Client: The target is toxin RelE from Erysipelotrichales: MNWDYVLTEEAKKDFKKMDGTQKQIVLAMLEKLRINPLPKFKGGYGIPLGNDTTTGNLSTYLKLKARGFGIRIVYELIEEDGISKVIVIGMREDKKVYKQAVKRIRQQKAD

The starting nanobody, numbered sequentially along its chain, is: DVQLVESGGGLVQPGGSLRLSCAASESKSIKGTMAWYRQGPGEQRELVAVIFRGQDPFYADSVKGRFTISRDNAKNMVYLLMSNLRPEDTAVYYCNRPSDAPWGQGTQVTVSS

This is the structural model for those sequences.
């Protein structure tokens, strides 16, 4: 499969804010989306997200995690195009990354 | 096992230009995301520029507007065109895939009067 990824404008800003070490980790995480963005139960790297009443509905979205660094990437897999659309790159510690994802998804659909 | 070989470094005066080249031994190694890094004396290796597949490149703030990353898939080459060079750009420059490919030896860029 020829998988690829794109960053939303907001995700590009997220990436730009990170320090040099975090940027290198994020780039390595993003390469997993070129290798296999499918959910883990299909042999990919993606961790499915769900519907959370406190953060919102992300049931059609996936995440990547960097073990030991607390970095999360939330993405939408557009399987028909082979493209992973990166919605948020952020720190996981307080669920803000998932709330940001829900907000950005709502903004995207309103436009 | 793919080897990436950097070249094109040298001694240049402030304000000068250089084009660095990154040659891959096999074509598949450069088709995805590729990046240039640099490491100055006594410093950590830092990200300089990233070329994505099908998107605009990313540049570190310190080089934005002065450096241009590009790729020639037919030649298996990635380039870094450096303009308006400053002494602070003095470093060993490396190209790599962001994942975990081994680092090459790099190419030395020295900006000095």
């Amino acid at each position: 499969m020829n998988w690829d990824y794109v960053l939303t404008e907001e995700a590009k800003k997220d990436f730009k804010k990170m320090d040099g070490t975090q940027k290198q980790i994020v780039l390595a995480m993003l390469e997993k989306l070129r290798i296999n963005p499918l959910p883990k139960f299909k042999g990919g790297y993606g961790i499915p997200l769900g519907n959370d009443t406190t953060t919102g509905n992300l049931s059609t979205y996936l995440k990547l995690k960097a073990r030991g660094f607390g970095i999360r990437i939330v993405y939408e897999l557009i399987e028909e195009d082979g493209i992973s659309k990166v919605i948020v790159i952020g720190m996981r510690e307080d669920k803000k990354v998932y709330k940001q994802a829900v907000k950005r998804i709502r903004q995207q659909k309103a436009d | 096992d793919v080897q990436l070989v950097e070249s094109g470094g040298g001694l240049v005066q402030p304000g000068g230009s250089l084009r660095l080249s990154c040659a891959a031994s096999e074509s598949k190694s450069i088709k995805g995301t590729m990046a240039w890094y640099r490491q100055g004396p006594g410093e950590q290796r830092e990200l300089v520029a990233v070329i994505f597949r099908g998107q605009d490149p990313f540049y570190a703030d310190s080089v934005k507007g002065r450096f241009t990353i590009s790729r020639d898939n037919a030649k298996n080459m990635v380039y870094l065109l450096m303009s308006n060079l400053r002494p602070e750009d003095t470093a060993v420059y490396y190209c790599n895939r962001p994942s975990d490919a081994p680092w090459g030896q790099g190419t030395q860029v020295t900006v000095s009067s």

Consultant: All structures and binding effects discussed here are predictions, not measurements.

Client: With Pro57Ala, does the binder become less sticky toward the target?

Consultant: No, it is predicted to be far stickier, and becomes the current lead. Neither residue at this CDR2 position steadily touches the target. Elsewhere, binder Val50 and Phe52 gain contacts with target Phe15 and Leu7 respectively, though some hydrogen bonds disappear. Removing the rigid proline may let the loop settle better.

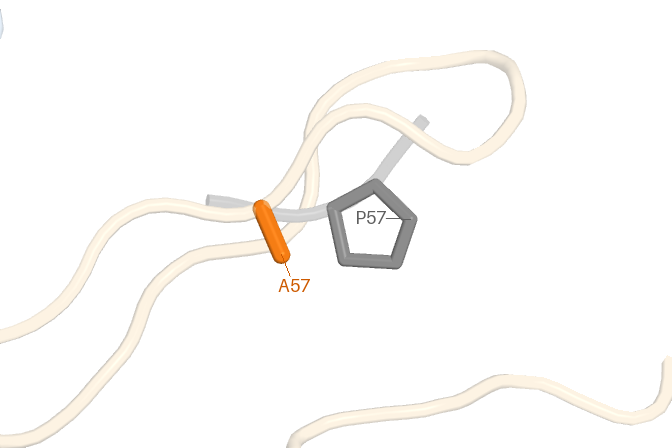
Pro57Ala is shown with the old side chain gray and the new orange; target residues, blue in other close-ups, are too distant to appear. Dashes in these pictures mark polar contacts in a single prediction; the text follows the consensus of the predictions, so the two can differ.

Client: Assess whether Ser99Pro damages binding.

Consultant: It does; predicted binding suffers greatly. This CDR3 position keeps target Ala28 and adds Glu31, so the contacts don't explain the drop.

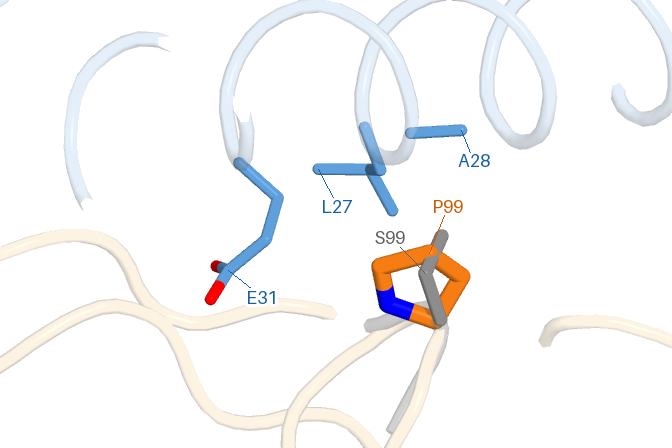
Ser99Pro is shown with target Leu27, Ala28 and Glu31.

Client: Summarise the binding consequence of Phe58Trp.

Consultant: Sharply reduced binding is predicted. The larger CDR2 ring trades target Lys12 for Lys23, while binder Phe52 loses target Tyr5 and Leu27. The extra bulk may disturb neighbouring packing.

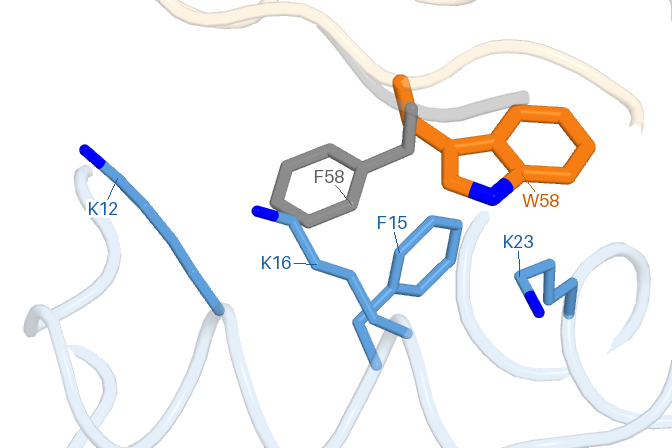
Phe58Trp is shown with target Lys12, Phe15, Lys16 and Lys23.

Client: Does Phe52Tyr + Arg53Ser + Phe58Trp make the binder less sticky?

Consultant: Yes, far less in the prediction, with no reliable placement. In the current lead, Phe52 lies against a hydrophobic target patch including Leu7 and Phe15, and Arg53 forms a salt bridge with target Asp4. No single CDR2 mutation can be blamed here.

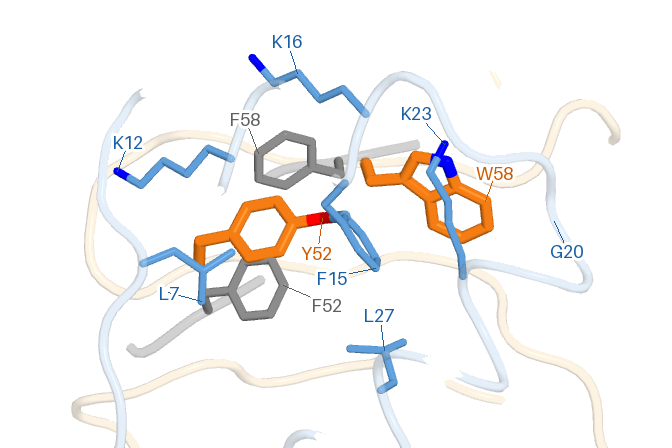
Phe52Tyr + Phe58Trp is shown with target residues including Leu7, Phe15 and Lys16.

Client: Does Phe58Tyr damage binding?

Consultant: It does; modelled binding suffers. The ring keeps target Phe15 and Lys16 but, like tryptophan, loses Lys12, suggesting that contact with this lysine is useful.

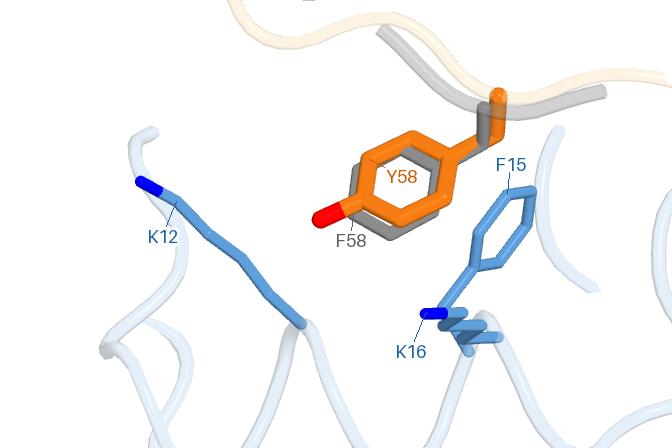
Phe58Tyr is shown with target Lys12, Phe15 and Lys16.

Client: What is the consequence of Arg97Gln?

Consultant: Reduced predicted binding. In CDR3, arginine rests against target Arg34 despite their like charges, whereas glutamine only grazes it. The lost packing may outweigh any relief from repulsion.

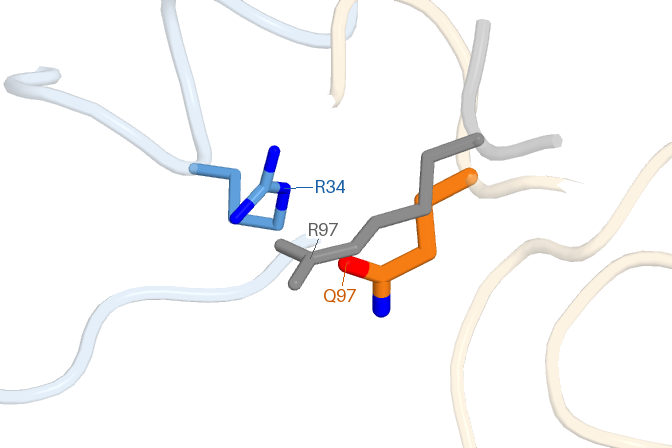
Arg97Gln is shown with target Arg34.

Client: Is the Arg53Ser + Pro98Ala + Ser99Pro variant less sticky?

Consultant: No, it is predicted to be about equally sticky, so the current lead stays. A hydrogen bond replaces the salt bridge to target Asp4. Binder position 98 gives up target Leu27, which Pro99 picks up along with Gln24. The accompanying mutations apparently offset the cost of Ser99Pro.

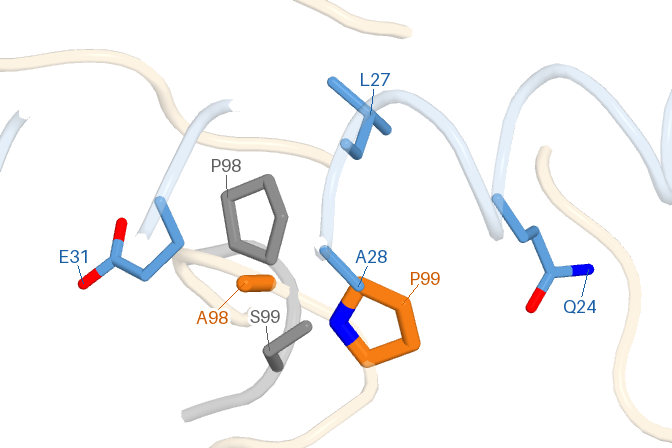
Pro98Ala + Ser99Pro is shown with target Gln24, Leu27, Ala28 and Glu31.

Client: Assess whether Thr33Val + Phe58Trp + Pro98Ser damages binding.

Consultant: It doesn't; predicted binding improves, making this the current lead. The binder shifts on the target. In CDR1, Val33 swaps a hydrogen bond to target Tyr5 for packing and adds a backbone hydrogen bond with Arg34. Ser98 retains proline's contacts. Trp58 lies against target Lys16 and Lys23, while binder Phe52 takes over target Lys12. Tryptophan fares badly alone, so context seems to matter, but no individual mutation earns the credit.

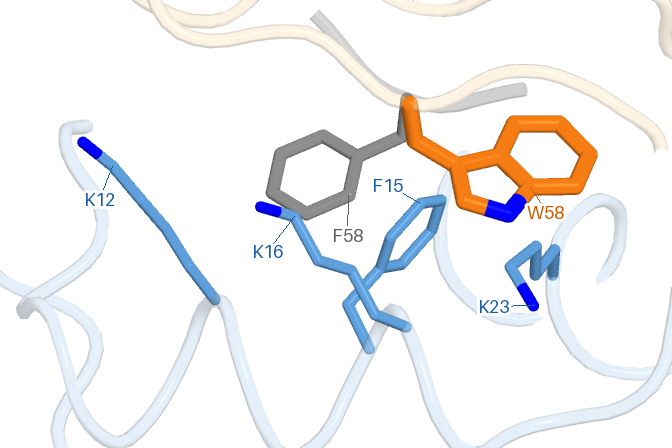
Phe58Trp is shown with target Lys12, Phe15, Lys16 and Lys23.

Client: With Phe52Tyr alone, does the binder become less sticky?

Consultant: Yes, it is predicted to be much less sticky, with no dependable binding position. Phenylalanine nestles against target Leu7, Lys12 and Phe15, where an added hydroxyl may lack room or a hydrogen-bonding partner.

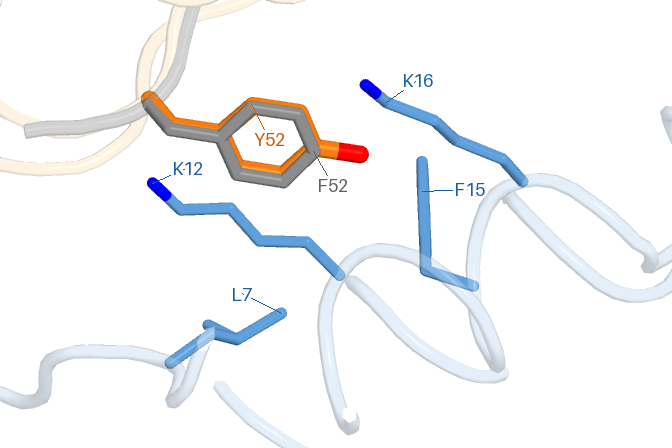
Phe52Tyr, overlaid on the earlier design's pose, is shown with target Leu7, Lys12, Phe15 and Lys16.

Client: Does Val50Gln + Arg53Gly + Asp100Leu damage binding?

Consultant: It does; computed binding suffers severely, and the binder's placement becomes uncertain. The original residues meet target Phe15, Asp4 and Ala28 respectively. Putting a polar amide beside an aromatic ring or removing a salt bridge could hurt, but these effects aren't separated.

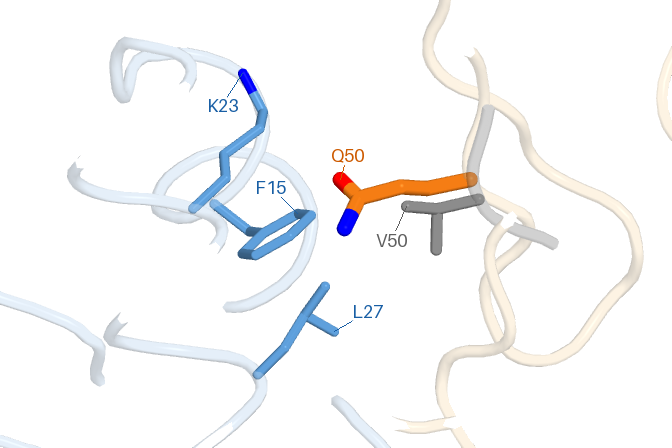
Val50Gln is shown with target Phe15, Lys23 and Leu27.

Client: Summarise the consequence of Asp100Thr.

Consultant: Enhanced binding is predicted, and this becomes the current lead. Both residues touch target Ala28, but their CDR3 neighbours gain hydrogen bonds involving backbone atoms: Arg97 with target Arg34, and Ser99 with target Gln24. Neutral threonine may seat the loop better.

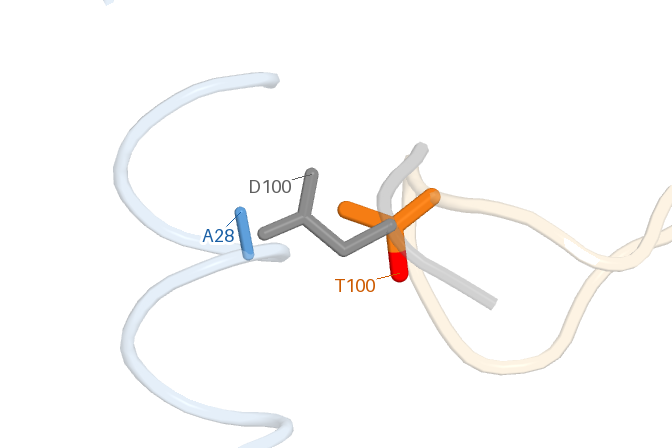
Asp100Thr is shown with target Ala28.

Client: Is Ala57Pro + Arg97Thr + Ser98Gly less sticky?

Consultant: Yes, far less, by prediction. Position 97 loses target Arg34 and trades its salt bridge with Glu31 for a hydrogen bond. Gly98 only skims the target, and binder Ser99 loses target Gln24. Restoring Pro57 also reverses an earlier gain, so several causes are plausible.

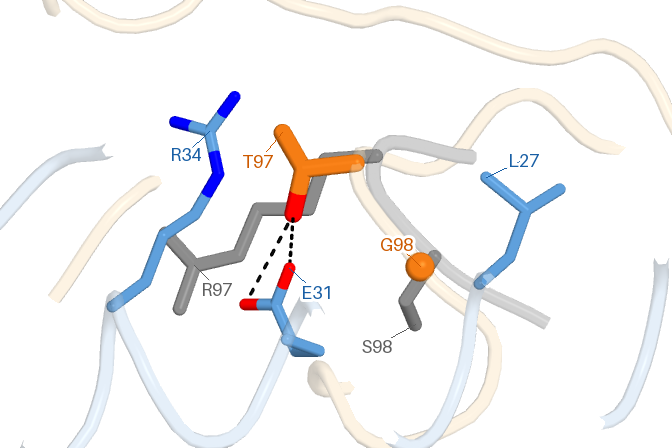
Arg97Thr + Ser98Gly is shown with target Leu27, Glu31 and Arg34.

Client: Assess whether Phe52Ile damages binding.

Consultant: It does; predicted binding suffers badly, and no trustworthy arrangement emerges. Isoleucine is hydrophobic too, so the site formed by target Leu7, Lys12, Phe15 and Lys16 seems to need phenylalanine's flat shape as well.

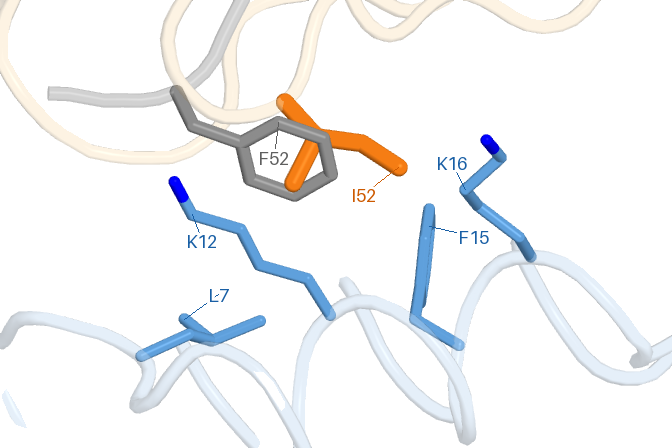
Phe52Ile is shown with target Leu7, Lys12, Phe15 and Lys16.

Client: What does Val50Tyr do to binding?

Consultant: It greatly reduces modelled binding. The CDR2 tyrosine keeps target Phe15 and reaches Lys23, but binder framework residues Tyr37 and Arg45 lose target Gln24. Despite new CDR1 contacts, the bulky ring may lever the framework away.

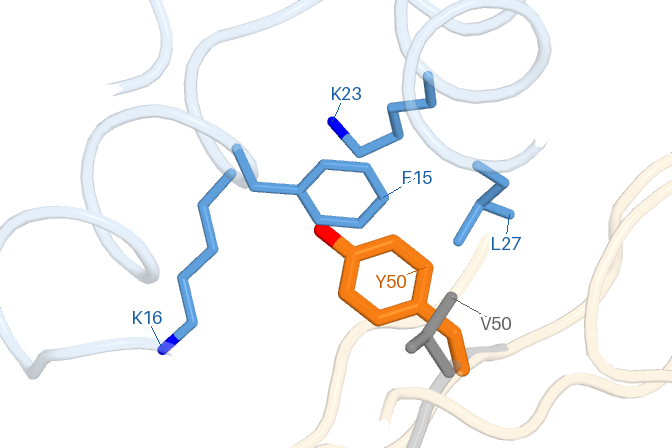
Val50Tyr is shown with target Phe15, Lys16, Lys23 and Leu27.

Client: Does Ser99Gly make the binder less sticky?

Consultant: Yes, it is expected to be less sticky. Serine hydrogen-bonds to the backbone of target Gln24 and Ala28; glycine, lacking the hydroxyl, makes no lasting contact. A new backbone bond between binder Ser98 and target Ala28 apparently cannot compensate.

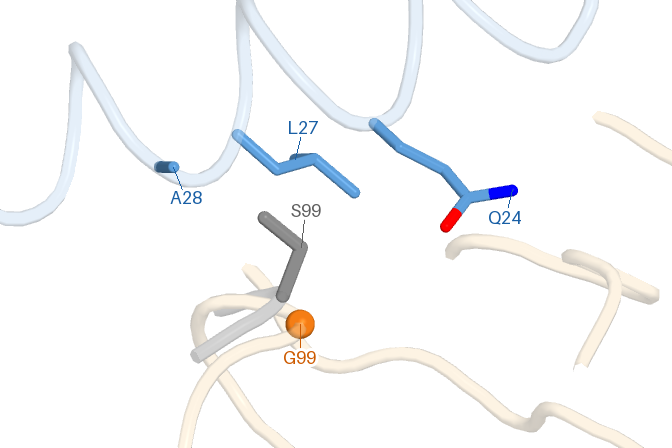
Ser99Gly is shown with target Gln24, Leu27 and Ala28.

Client: Does Lys28Tyr + Val33Asp + Arg97Thr damage binding?

Consultant: It does; predicted binding falls steeply. Binder position 28 in CDR1 stays peripheral, and Asp33 hydrogen-bonds to target Tyr5 but brings charge into a packed site. Thr97 again forfeits target Arg34 and the Glu31 salt bridge, while binder Ser99 loses its hydrogen bonds. The blame may be shared.

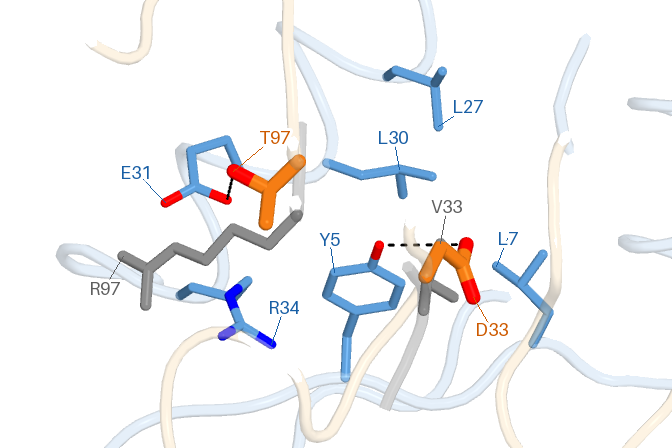
Val33Asp + Arg97Thr is shown with target residues including Tyr5, Glu31 and Arg34.

Client: Summarise the consequence of Val50Leu.

Consultant: Greatly reduced binding is predicted. Leucine still meets target Phe15, but as with tyrosine, binder Val33 and Arg45 lose their hydrogen bonds to target Arg34 and Gln24. Even a little extra bulk seems disruptive.

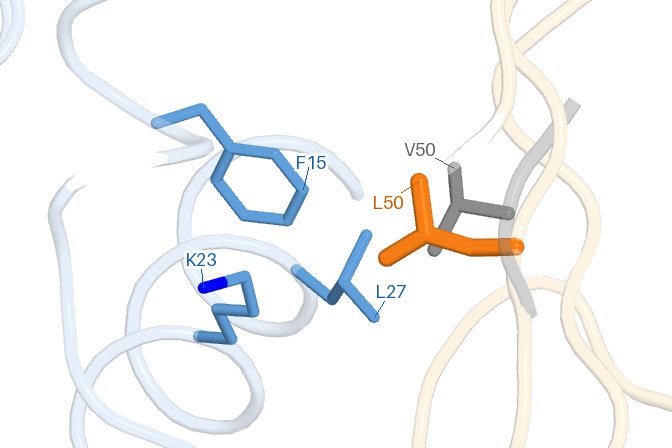
Val50Leu is shown with target Phe15, Lys23 and Leu27.

Client: With Lys28Asn + Ser98Ala + Ser99Pro, is the binder less sticky?

Consultant: No, predicted stickiness is about equal, and the current lead stays. Binder Asn28 makes no stable contact, and Ala98 keeps target Glu31. Pro99 exchanges hydrogen bonds for packing against target Gln24, Leu27 and Ala28. Both variants that tolerate Pro99 carry Ala98, which may accommodate it.

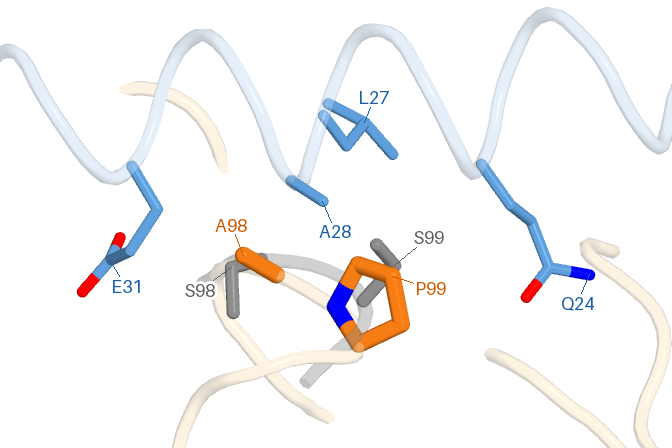
Ser98Ala + Ser99Pro is shown with target Gln24, Leu27, Ala28 and Glu31.

Client: Which design is best overall?

Consultant: The one carrying Thr33Val + Pro57Ala + Phe58Trp + Pro98Ser + Asp100Thr, predicted to bind far better than the start: DVQLVESGGGLVQPGGSLRLSCAASESKSIKGVMAWYRQGPGEQRELVAVIFRGQDAWYADSVKGRFTISRDNAKNMVYLLMSNLRPEDTAVYYCNRSSTAPWGQGTQVTVSS

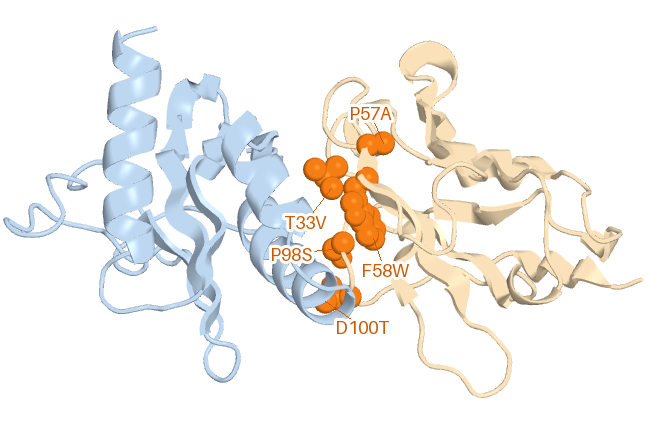
The final complex is shown with the target pale blue, the binder pale orange and the mutated side chains as orange spheres.

Client: What does this target want from a binder?

Consultant: The predictions favor a closely fitted hydrophobic centre, with the binder's small Val50 and aromatic Phe52 against target Phe15. Around it, the best design sets Val33 against target Tyr5, Trp58 along target Lys16 and Lys23, Arg53 opposite target Asp4, and framework Tyr37 and Arg45 on target Gln24.

In CDR3, they favor a long, positive Arg97 spanning target Glu31 and Arg34, a Ser99 hydroxyl bonding to the target's helix backbone, and threonine over aspartate at 100.

They argue against extra bulk at binder position 50, tyrosine or isoleucine at 52, proline at 57 and shorter side chains at 97. Trp58 and Pro99 are best avoided as lone mutations, since each is tolerated only alongside other changes.